A minibinder against a DUF4387 domain-containing protein

The surface covered by this binder was a stretch of the target's strands and a small neighbouring helix, hydrophobic in one part and positively charged in another. The target was a DUF4387 domain-containing protein, possibly just one domain of it, and the binder had 76 residues. Every structure and outcome here reflects a computer prediction, and none was measured in a laboratory.

Target sequence: MKKVPLVDLAKTIRSKNAGVDHITFDIIFRDREVYEYIKQNQLITKEMVAQIYNISPEKIVLFVYFDPAKAIKFTIRRSKPSGSPGETDVMGAQQYPPLFEISLTLPESLLKEEGGGSKG

Starting binder: GEEDDEGVTEEQLQERREVLLAALDEIPEKYTKKAKRELRNAKSSRERRKILRKLKKKLPEYAKYLNLAMSIIFNQ

Structure prediction before any mutation:
Amino acid sequence: MKKVPLVDLAKTIRSKNAGVDHITFDIIFRDREVYEYIKQNQLITKEMVAQIYNISPEKIVLFVYFDPAKAIKFTIRRSKPSGSPGETDVMGAQQYPPLFEISLTLPESLLKEEGGGSKG
Amino acid sequence: GEEDDEGVTEEQLQERREVLLAALDEIPEKYTKKAKRELRNAKSSRERRKILRKLKKKLPEYAKYLNLAMSIIFNQ
Repeated sequence: MKKVPLVDLAKTIRSKNAGVDHITFDIIFRDREVYEYIKQNQLITKEMVAQIYNISPEKIVLFVYFDPAKAIKFTIRRSKPSGSPGETDVMGAQQYPPLFEISLTLPESLLKEEGGGSKG
Repeated sequence: GEEDDEGVTEEQLQERREVLLAALDEIPEKYTKKAKRELRNAKSSRERRKILRKLKKKLPEYAKYLNLAMSIIFNQ
């Protein structure tokens, strides 16, 4: 078992506004086998996201694994509308960095080694 | 319309098509056979979204699933 940063497992981590009151997030994984392991073992959950963003789980109005895209999508309800006083990210595109603090523990057999083999 | 494909490589367009076809595999084939053929032949994201919106209207019981697929695939 090895602890791996989420940013190394995902090909895309993004956020954007969903109307004035919500922010939606996509985590899209590189590898099918890694995605399936994460999903099967629920290594990323609604509760984990609530803790990361310091919100009540009730503020997460969508949390879903979407198999065709190897993706997790979740949507949170903001406490302040986009463009409110004190809000610096009016497009919602800068809300994903707390997700970069996530690391997942995976079997080493799922981790693809690049450049470790000789060419020949 | 064409701005939906701005900055998208041919490889990314092919991946989107494959993901859409895989998403429709979760719906019984008798309802999706025509849509799958249209998706294989579609040449733009605008055409693909139009096909999916038409399918969504025919299959209201799959509307939430189809909306989810479109939101992830087209970043909406």

The binder met this surface with two helices. From helix 2, Val19 and Ala23 rested on the target's Pro68, Val19 also reached the target's Ala69, and Glu15 formed a salt bridge with the target's Lys11. From helix 5, Tyr65, Leu68, Ala69 and Ile72 gathered around the target's Phe66. Just beyond, the binder's Asn75 hydrogen-bonded to the target's Arg14 and made a backbone hydrogen bond with its Lys16. Each step made several substitutions in the best design so far.

1. Consider Q14E, L52M and Q76D. Relative to the starting design, the predicted affinity was raised. Binder positions 14 and 52 had no lasting contact with the target, and Asp76 only brushed the target's Lys16, as Gln76 had. The binder's Ala22 did come to rest on the target's Pro68. Extra negative charge may have suited this basic surface, but no single substitution could be credited. All three were carried forward.

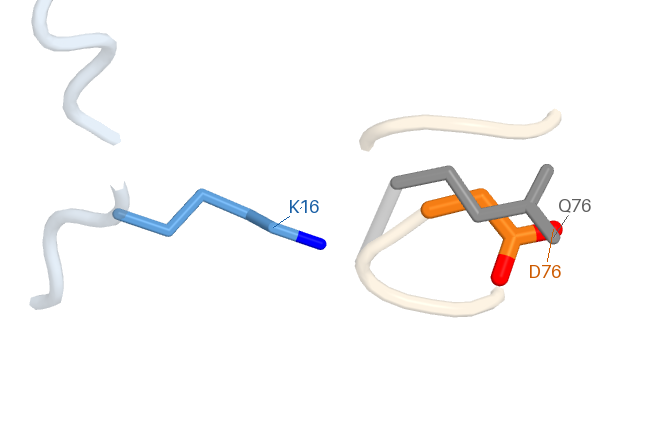
Q76D beside the target's Lys16, with the old side chain in gray, the new one in orange and the target's residues in blue. Each close-up shows one of several predicted models, with close polar atoms joined by dashes; the discussion ignores those that don't recur across predictions.

2. Under Q12E and V19T, the predicted affinity moved upward. Binder position 12 stayed clear of the target, while Thr19 lay against the target's Pro68 and Ala69 just as valine had. Threonine keeps valine's branched shape while adding a hydroxyl, so the fit could survive, but the contacts did not explain the gain. This became the best design so far.

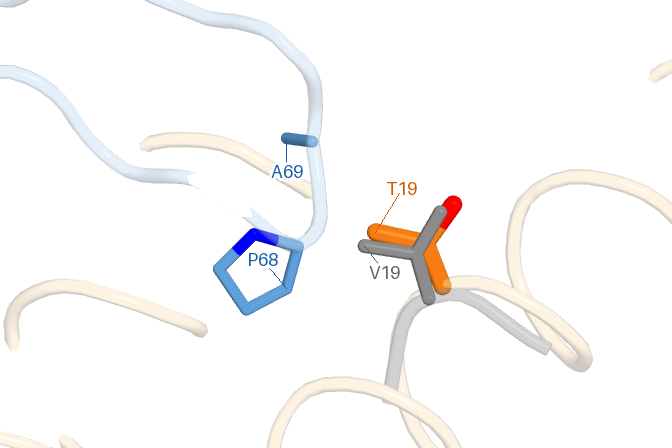
V19T with the target's Pro68 and Ala69.

3. G1S, S45A and E61K probably left the binder holding the target about as tightly, according to the prediction. None of these binder positions touched the target steadily before or after, which may be why even a charge reversal made little difference. They were not kept.

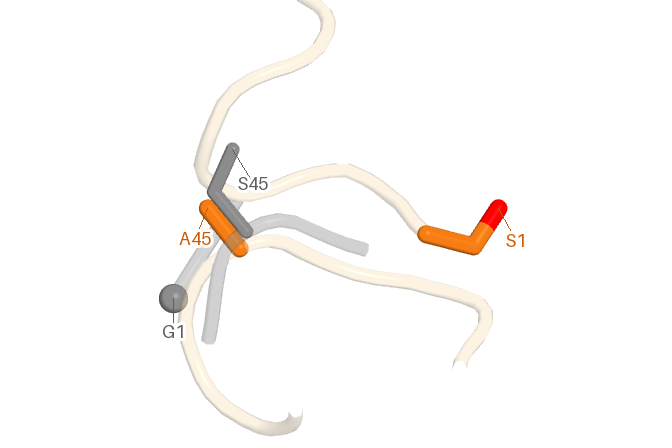
G1S and S45A, with the old binder laid onto the new pose and no target residue close enough to draw.

4. Consider A22P and A23E. Relative to the best design so far, the predicted affinity was sharply lowered. Both binder alanines had sat against the target's Pro68, and the variant could not be placed with confidence. Proline disrupts a helix's backbone hydrogen bonds, and glutamate brings charge to a nonpolar contact, so either could have been responsible. The pair was dropped.

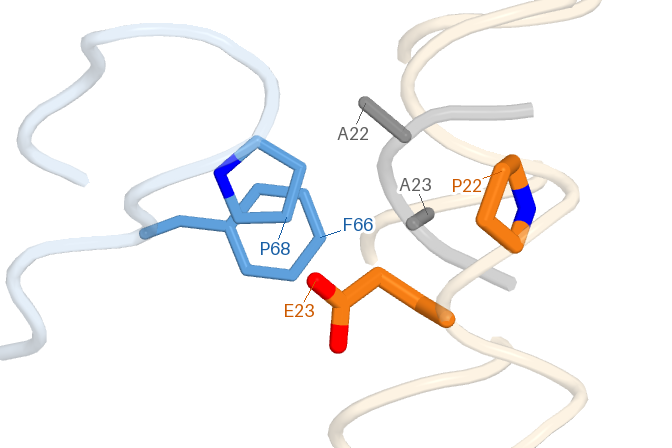
A22P and A23E with the target's Phe66 and Pro68.

5. Under E15I, E26Y, L68A and A69I, the predicted affinity moved steeply downward. No reliable complex emerged, so only the old contacts offered clues. Isoleucine could not replace the binder's salt bridge to the target's Lys11, and alanine offered less than leucine to the target's Val64 and Phe66. The binder's Ile69 may also have crowded that ring. None was retained.

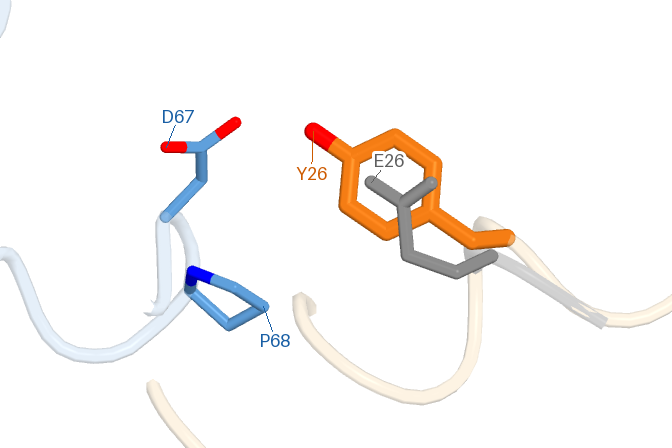
E26Y near the target's Asp67 and Pro68, with the variant laid onto the earlier design's pose.

6. Probably, E15Q and D76E left the modelled binder holding the target less tightly. The binder's Gln15 merely grazed the target's Lys11, where glutamate had made a salt bridge, while position 76 kept its faint touch on the target's Lys16. Glutamine is nearly glutamate's shape without the charge, so the lost ion pair was the likelier cause. Both were discarded.

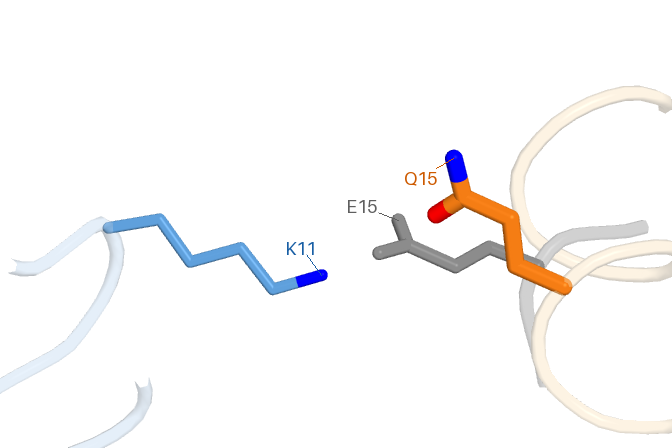
E15Q with the target's Lys11.

7. Consider T19S, A22L and E26Y. The predicted affinity was neither appreciably raised nor lowered. The binder's Ser19 traded packing on the target's Pro68 and Ala69 for a hydrogen bond to the Pro68 backbone, and Leu22 leaned on that proline as alanine had. The binder's Tyr26 packed there too, where glutamate had hardly reached, and hydrogen-bonded to the target's Asp67. Gains and losses may have cancelled, and the best design so far stood.

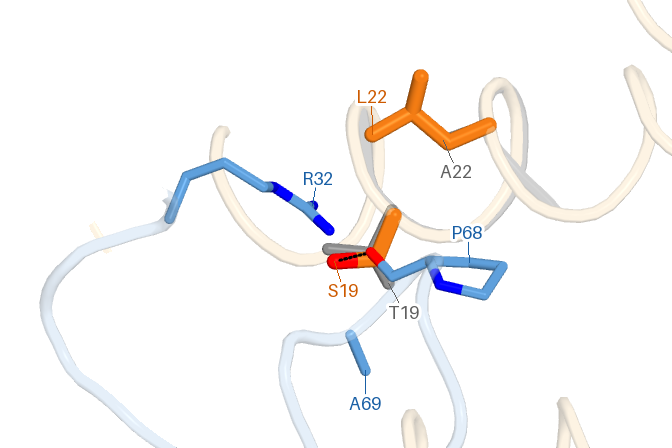
T19S and A22L with the target's Arg32, Pro68 and Ala69.

8. Under A23I, Y65K and A69Q, the predicted affinity moved far downward. The binder's Ile23 and Gln69 still met the target's Pro68 and Phe66, respectively, but Lys65 lost tyrosine's contact with Phe66. The binder shifted, losing its Glu15 salt bridge and the packing of its Leu68. New salt bridges from its Glu12 to the target's Arg14 and Lys16 apparently could not make up for the disturbed hydrophobic cluster. The set was dropped.

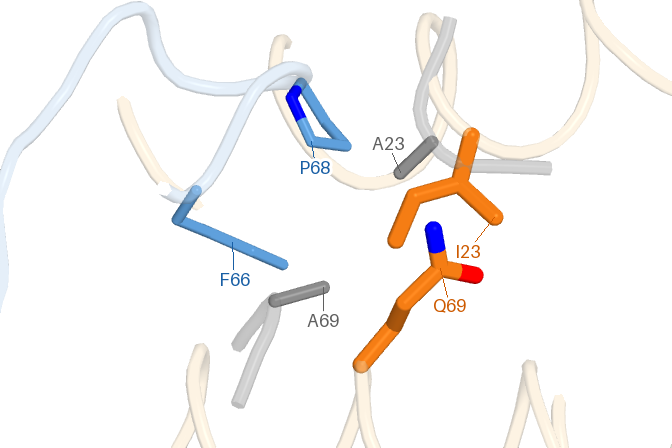
A23I and A69Q with the target's Phe66 and Pro68.

9. G1S, D4E, N41K and R48L probably left the binder holding the target more tightly, by the prediction. The binder's Ser1 now brushed the target's Lys16, and the other three positions remained off the interface. G1S had also been part of step 3 without evident benefit. An effect on the binder's own helices was possible, but the contacts did not account for the gain. All four were carried forward.

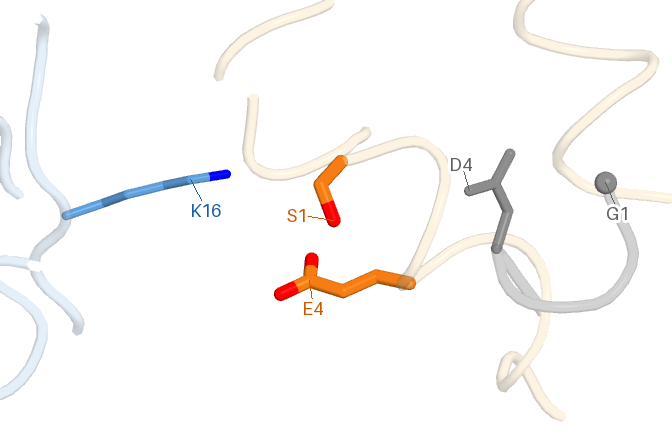
G1S and D4E with the target's Lys16, the old binder laid onto the new pose.

10. Consider E15S, A69L, S71T and D76I. The predicted affinity was greatly lowered. The binder's Ser15 made a hydrogen bond to the target's Lys11 in place of the salt bridge, and positions 71 and 76 remained marginal. Its Leu69 still met the target's Phe66, but its Ala22 left the target's Pro68. Two lost negative charges and added bulk against the ring were plausible causes. Nothing was kept.

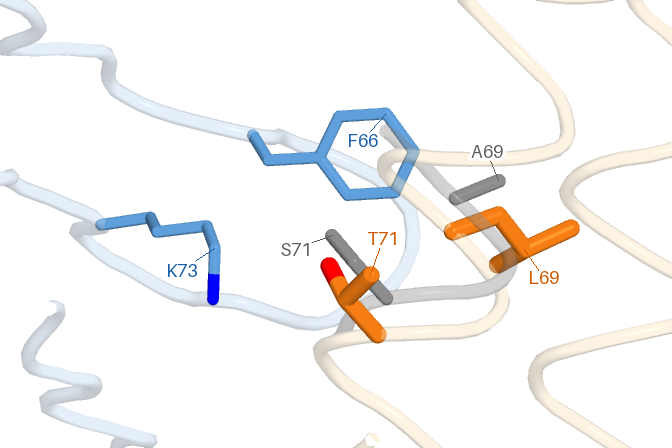
S71T and A69L with the target's Phe66 and Lys73.

11. Under E15D, E26D, Y65F and N75G, the predicted affinity dropped steeply. The binder's Asp15 preserved the salt bridge, Phe65 stayed on the target's Phe66, and Asp26 remained peripheral. Its Gly75, however, lost asparagine's hydrogen bonds to the target's Arg14 and Lys16, and its Ala22 left the target's Pro68. The binder's Leu68 and Ser71 gained contacts with the target's Lys73. Losing the asparagine seemed the likeliest cause, though it was not tested alone, and the variant was set aside.

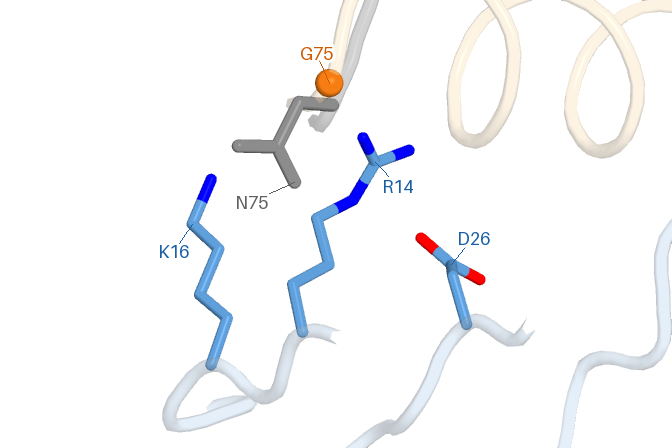
N75G with the target's Arg14, Lys16 and Asp26.

12. Probably, E15R, A23L, L68W and N75Y left the modelled binder holding the target far less tightly. Its position became uncertain. Arginine at binder position 15 would have faced the like charge of the target's Lys11, and the other three put larger side chains into established contacts, suggesting both repulsion and crowding. None was adopted.

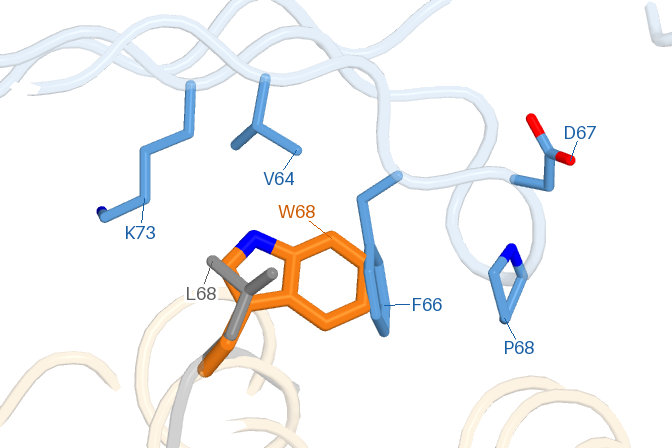
L68W with the target's Val64, Phe66, Asp67, Pro68 and Lys73, the variant laid onto the earlier design's pose.

13. Consider A69F and N75L. The predicted affinity was sharply lowered, and no dependable arrangement was found. Where the binder's small Ala69 had met the target's Phe66, a second ring may not have fitted. Leucine at binder position 75 was close to asparagine in size but had no side-chain group to hydrogen-bond with the target's Arg14. Both were dropped.

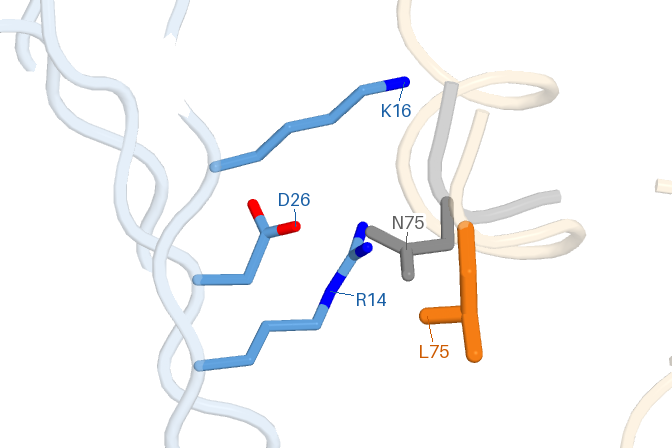
N75L with the target's Arg14, Lys16 and Asp26.

14. Under E15I, E26V, Y65D and L68M, the predicted affinity fell a long way. The binder could not be confidently located on the target. It had lost the charge that paired with the target's Lys11, and an aspartate had replaced its aromatic contact with the target's Phe66. Either might have outweighed the milder change to methionine. The best design so far was unchanged.

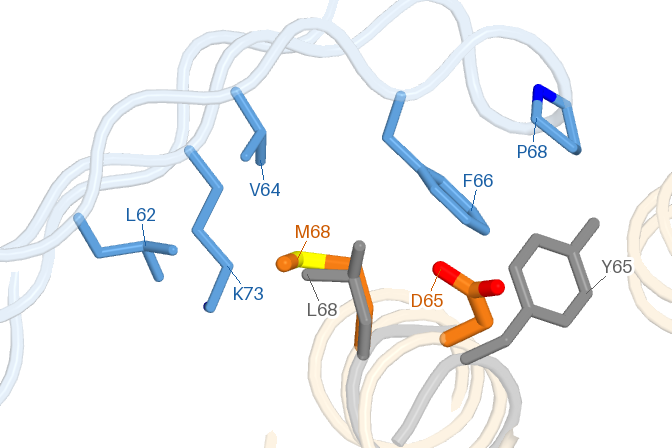
L68M and Y65D with the target's Leu62, Val64, Phe66, Pro68 and Lys73.

15. R16K, L68E and D76Q probably left the binder holding the target much less tightly, as modelled. Binder position 16 stayed off the interface and position 76 remained marginal. The binder's Glu68 only skimmed the target's Leu62 and Val64, whereas leucine had packed against Val64 and Phe66. A carboxylate seemed ill suited to this greasy patch, despite a new hydrogen bond from the binder's Ser71 to the target's Lys73. These were not kept.

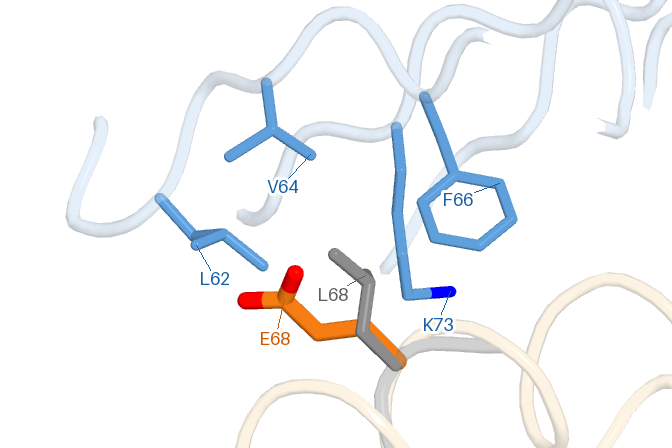
L68E with the target's Leu62, Val64, Phe66 and Lys73.

16. Consider A69P, S71G, N75T and D76E. The predicted affinity was greatly lowered, with no trustworthy placement of the binder. Proline and glycine both tend to destabilize helices, and here they entered helix 5, which covered the target's Phe66. The binder's Thr75 may also have been unable to copy asparagine's bond to the target's Arg14. The set was discarded.

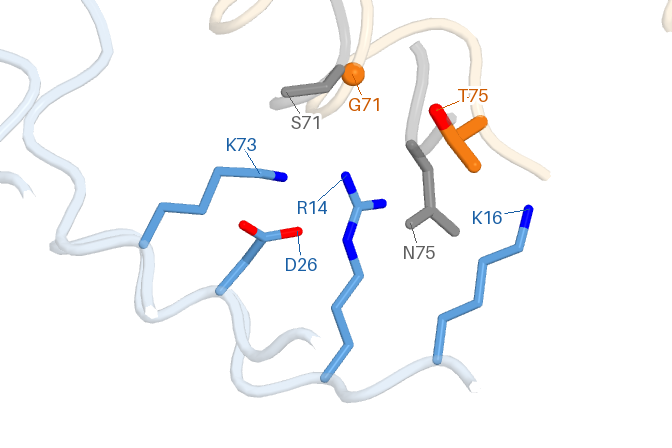
N75T and S71G with the target's Arg14, Lys16, Asp26 and Lys73.

17. Under A23E, E26R, Y65E and N75Q, the predicted affinity moved far downward. The binder's Glu23 lay against the target's Phe66 and Pro68, and Arg26 packed on that proline, but Ala22 left it and Glu65 lost contact altogether. The binder's Gln75 kept the packing on the target's Arg14 and the backbone bond to Lys16, yet lost the hydrogen bond to Arg14. Charge on the nonpolar patch and an overlong amide may both have contributed. None was carried forward.

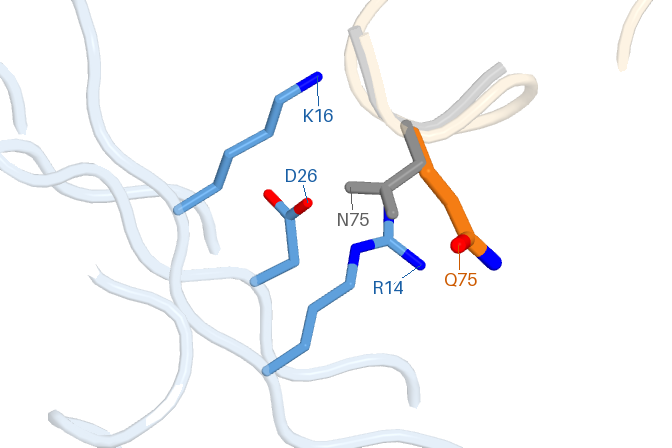
N75Q with the target's Arg14, Lys16 and Asp26.

The best design overall came from step 9 and included the substitutions from steps 1 and 2. Its interface was confidently modelled, and its predicted binding was far better than at the start.

Final binder: SEEEDEGVTEEELEERRETLLAALDEIPEKYTKKAKRELRKAKSSRELRKIMRKLKKKLPEYAKYLNLAMSIIFND

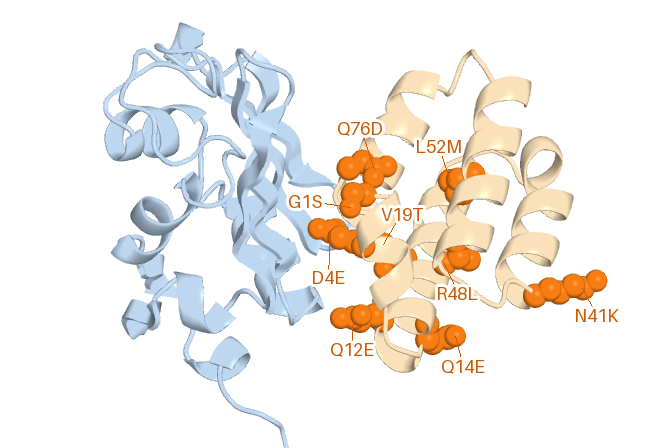
The whole final complex, with the target in pale blue, the binder in pale orange and side chains that differ from the start as orange spheres.

So what did this target want? The predictions favored keeping the original core, since among the nine retained substitutions only V19T changed a well-packed contact. Around the target's Phe66, they favored an aromatic side chain at binder position 65, leucine at 68 and a small alanine at 69, alongside Ile72, which was never varied. Against the target's Pro68, they favored compact residues, the binder's Thr19, Ala22 and Ala23, although one variant accommodated Ser19, Leu22 and Tyr26 together. On the basic side, they favored the binder's Glu15 opposite the target's Lys11, and its Asn75 at the target's Arg14 and Lys16.

The predictions disfavored charge on the hydrophobic patch, proline in the contacting helices, extra bulk at binder positions 23 and 69, and every replacement tried for Glu15 or Asn75. Because the substitutions always came in groups, each of these preferences remained an inference.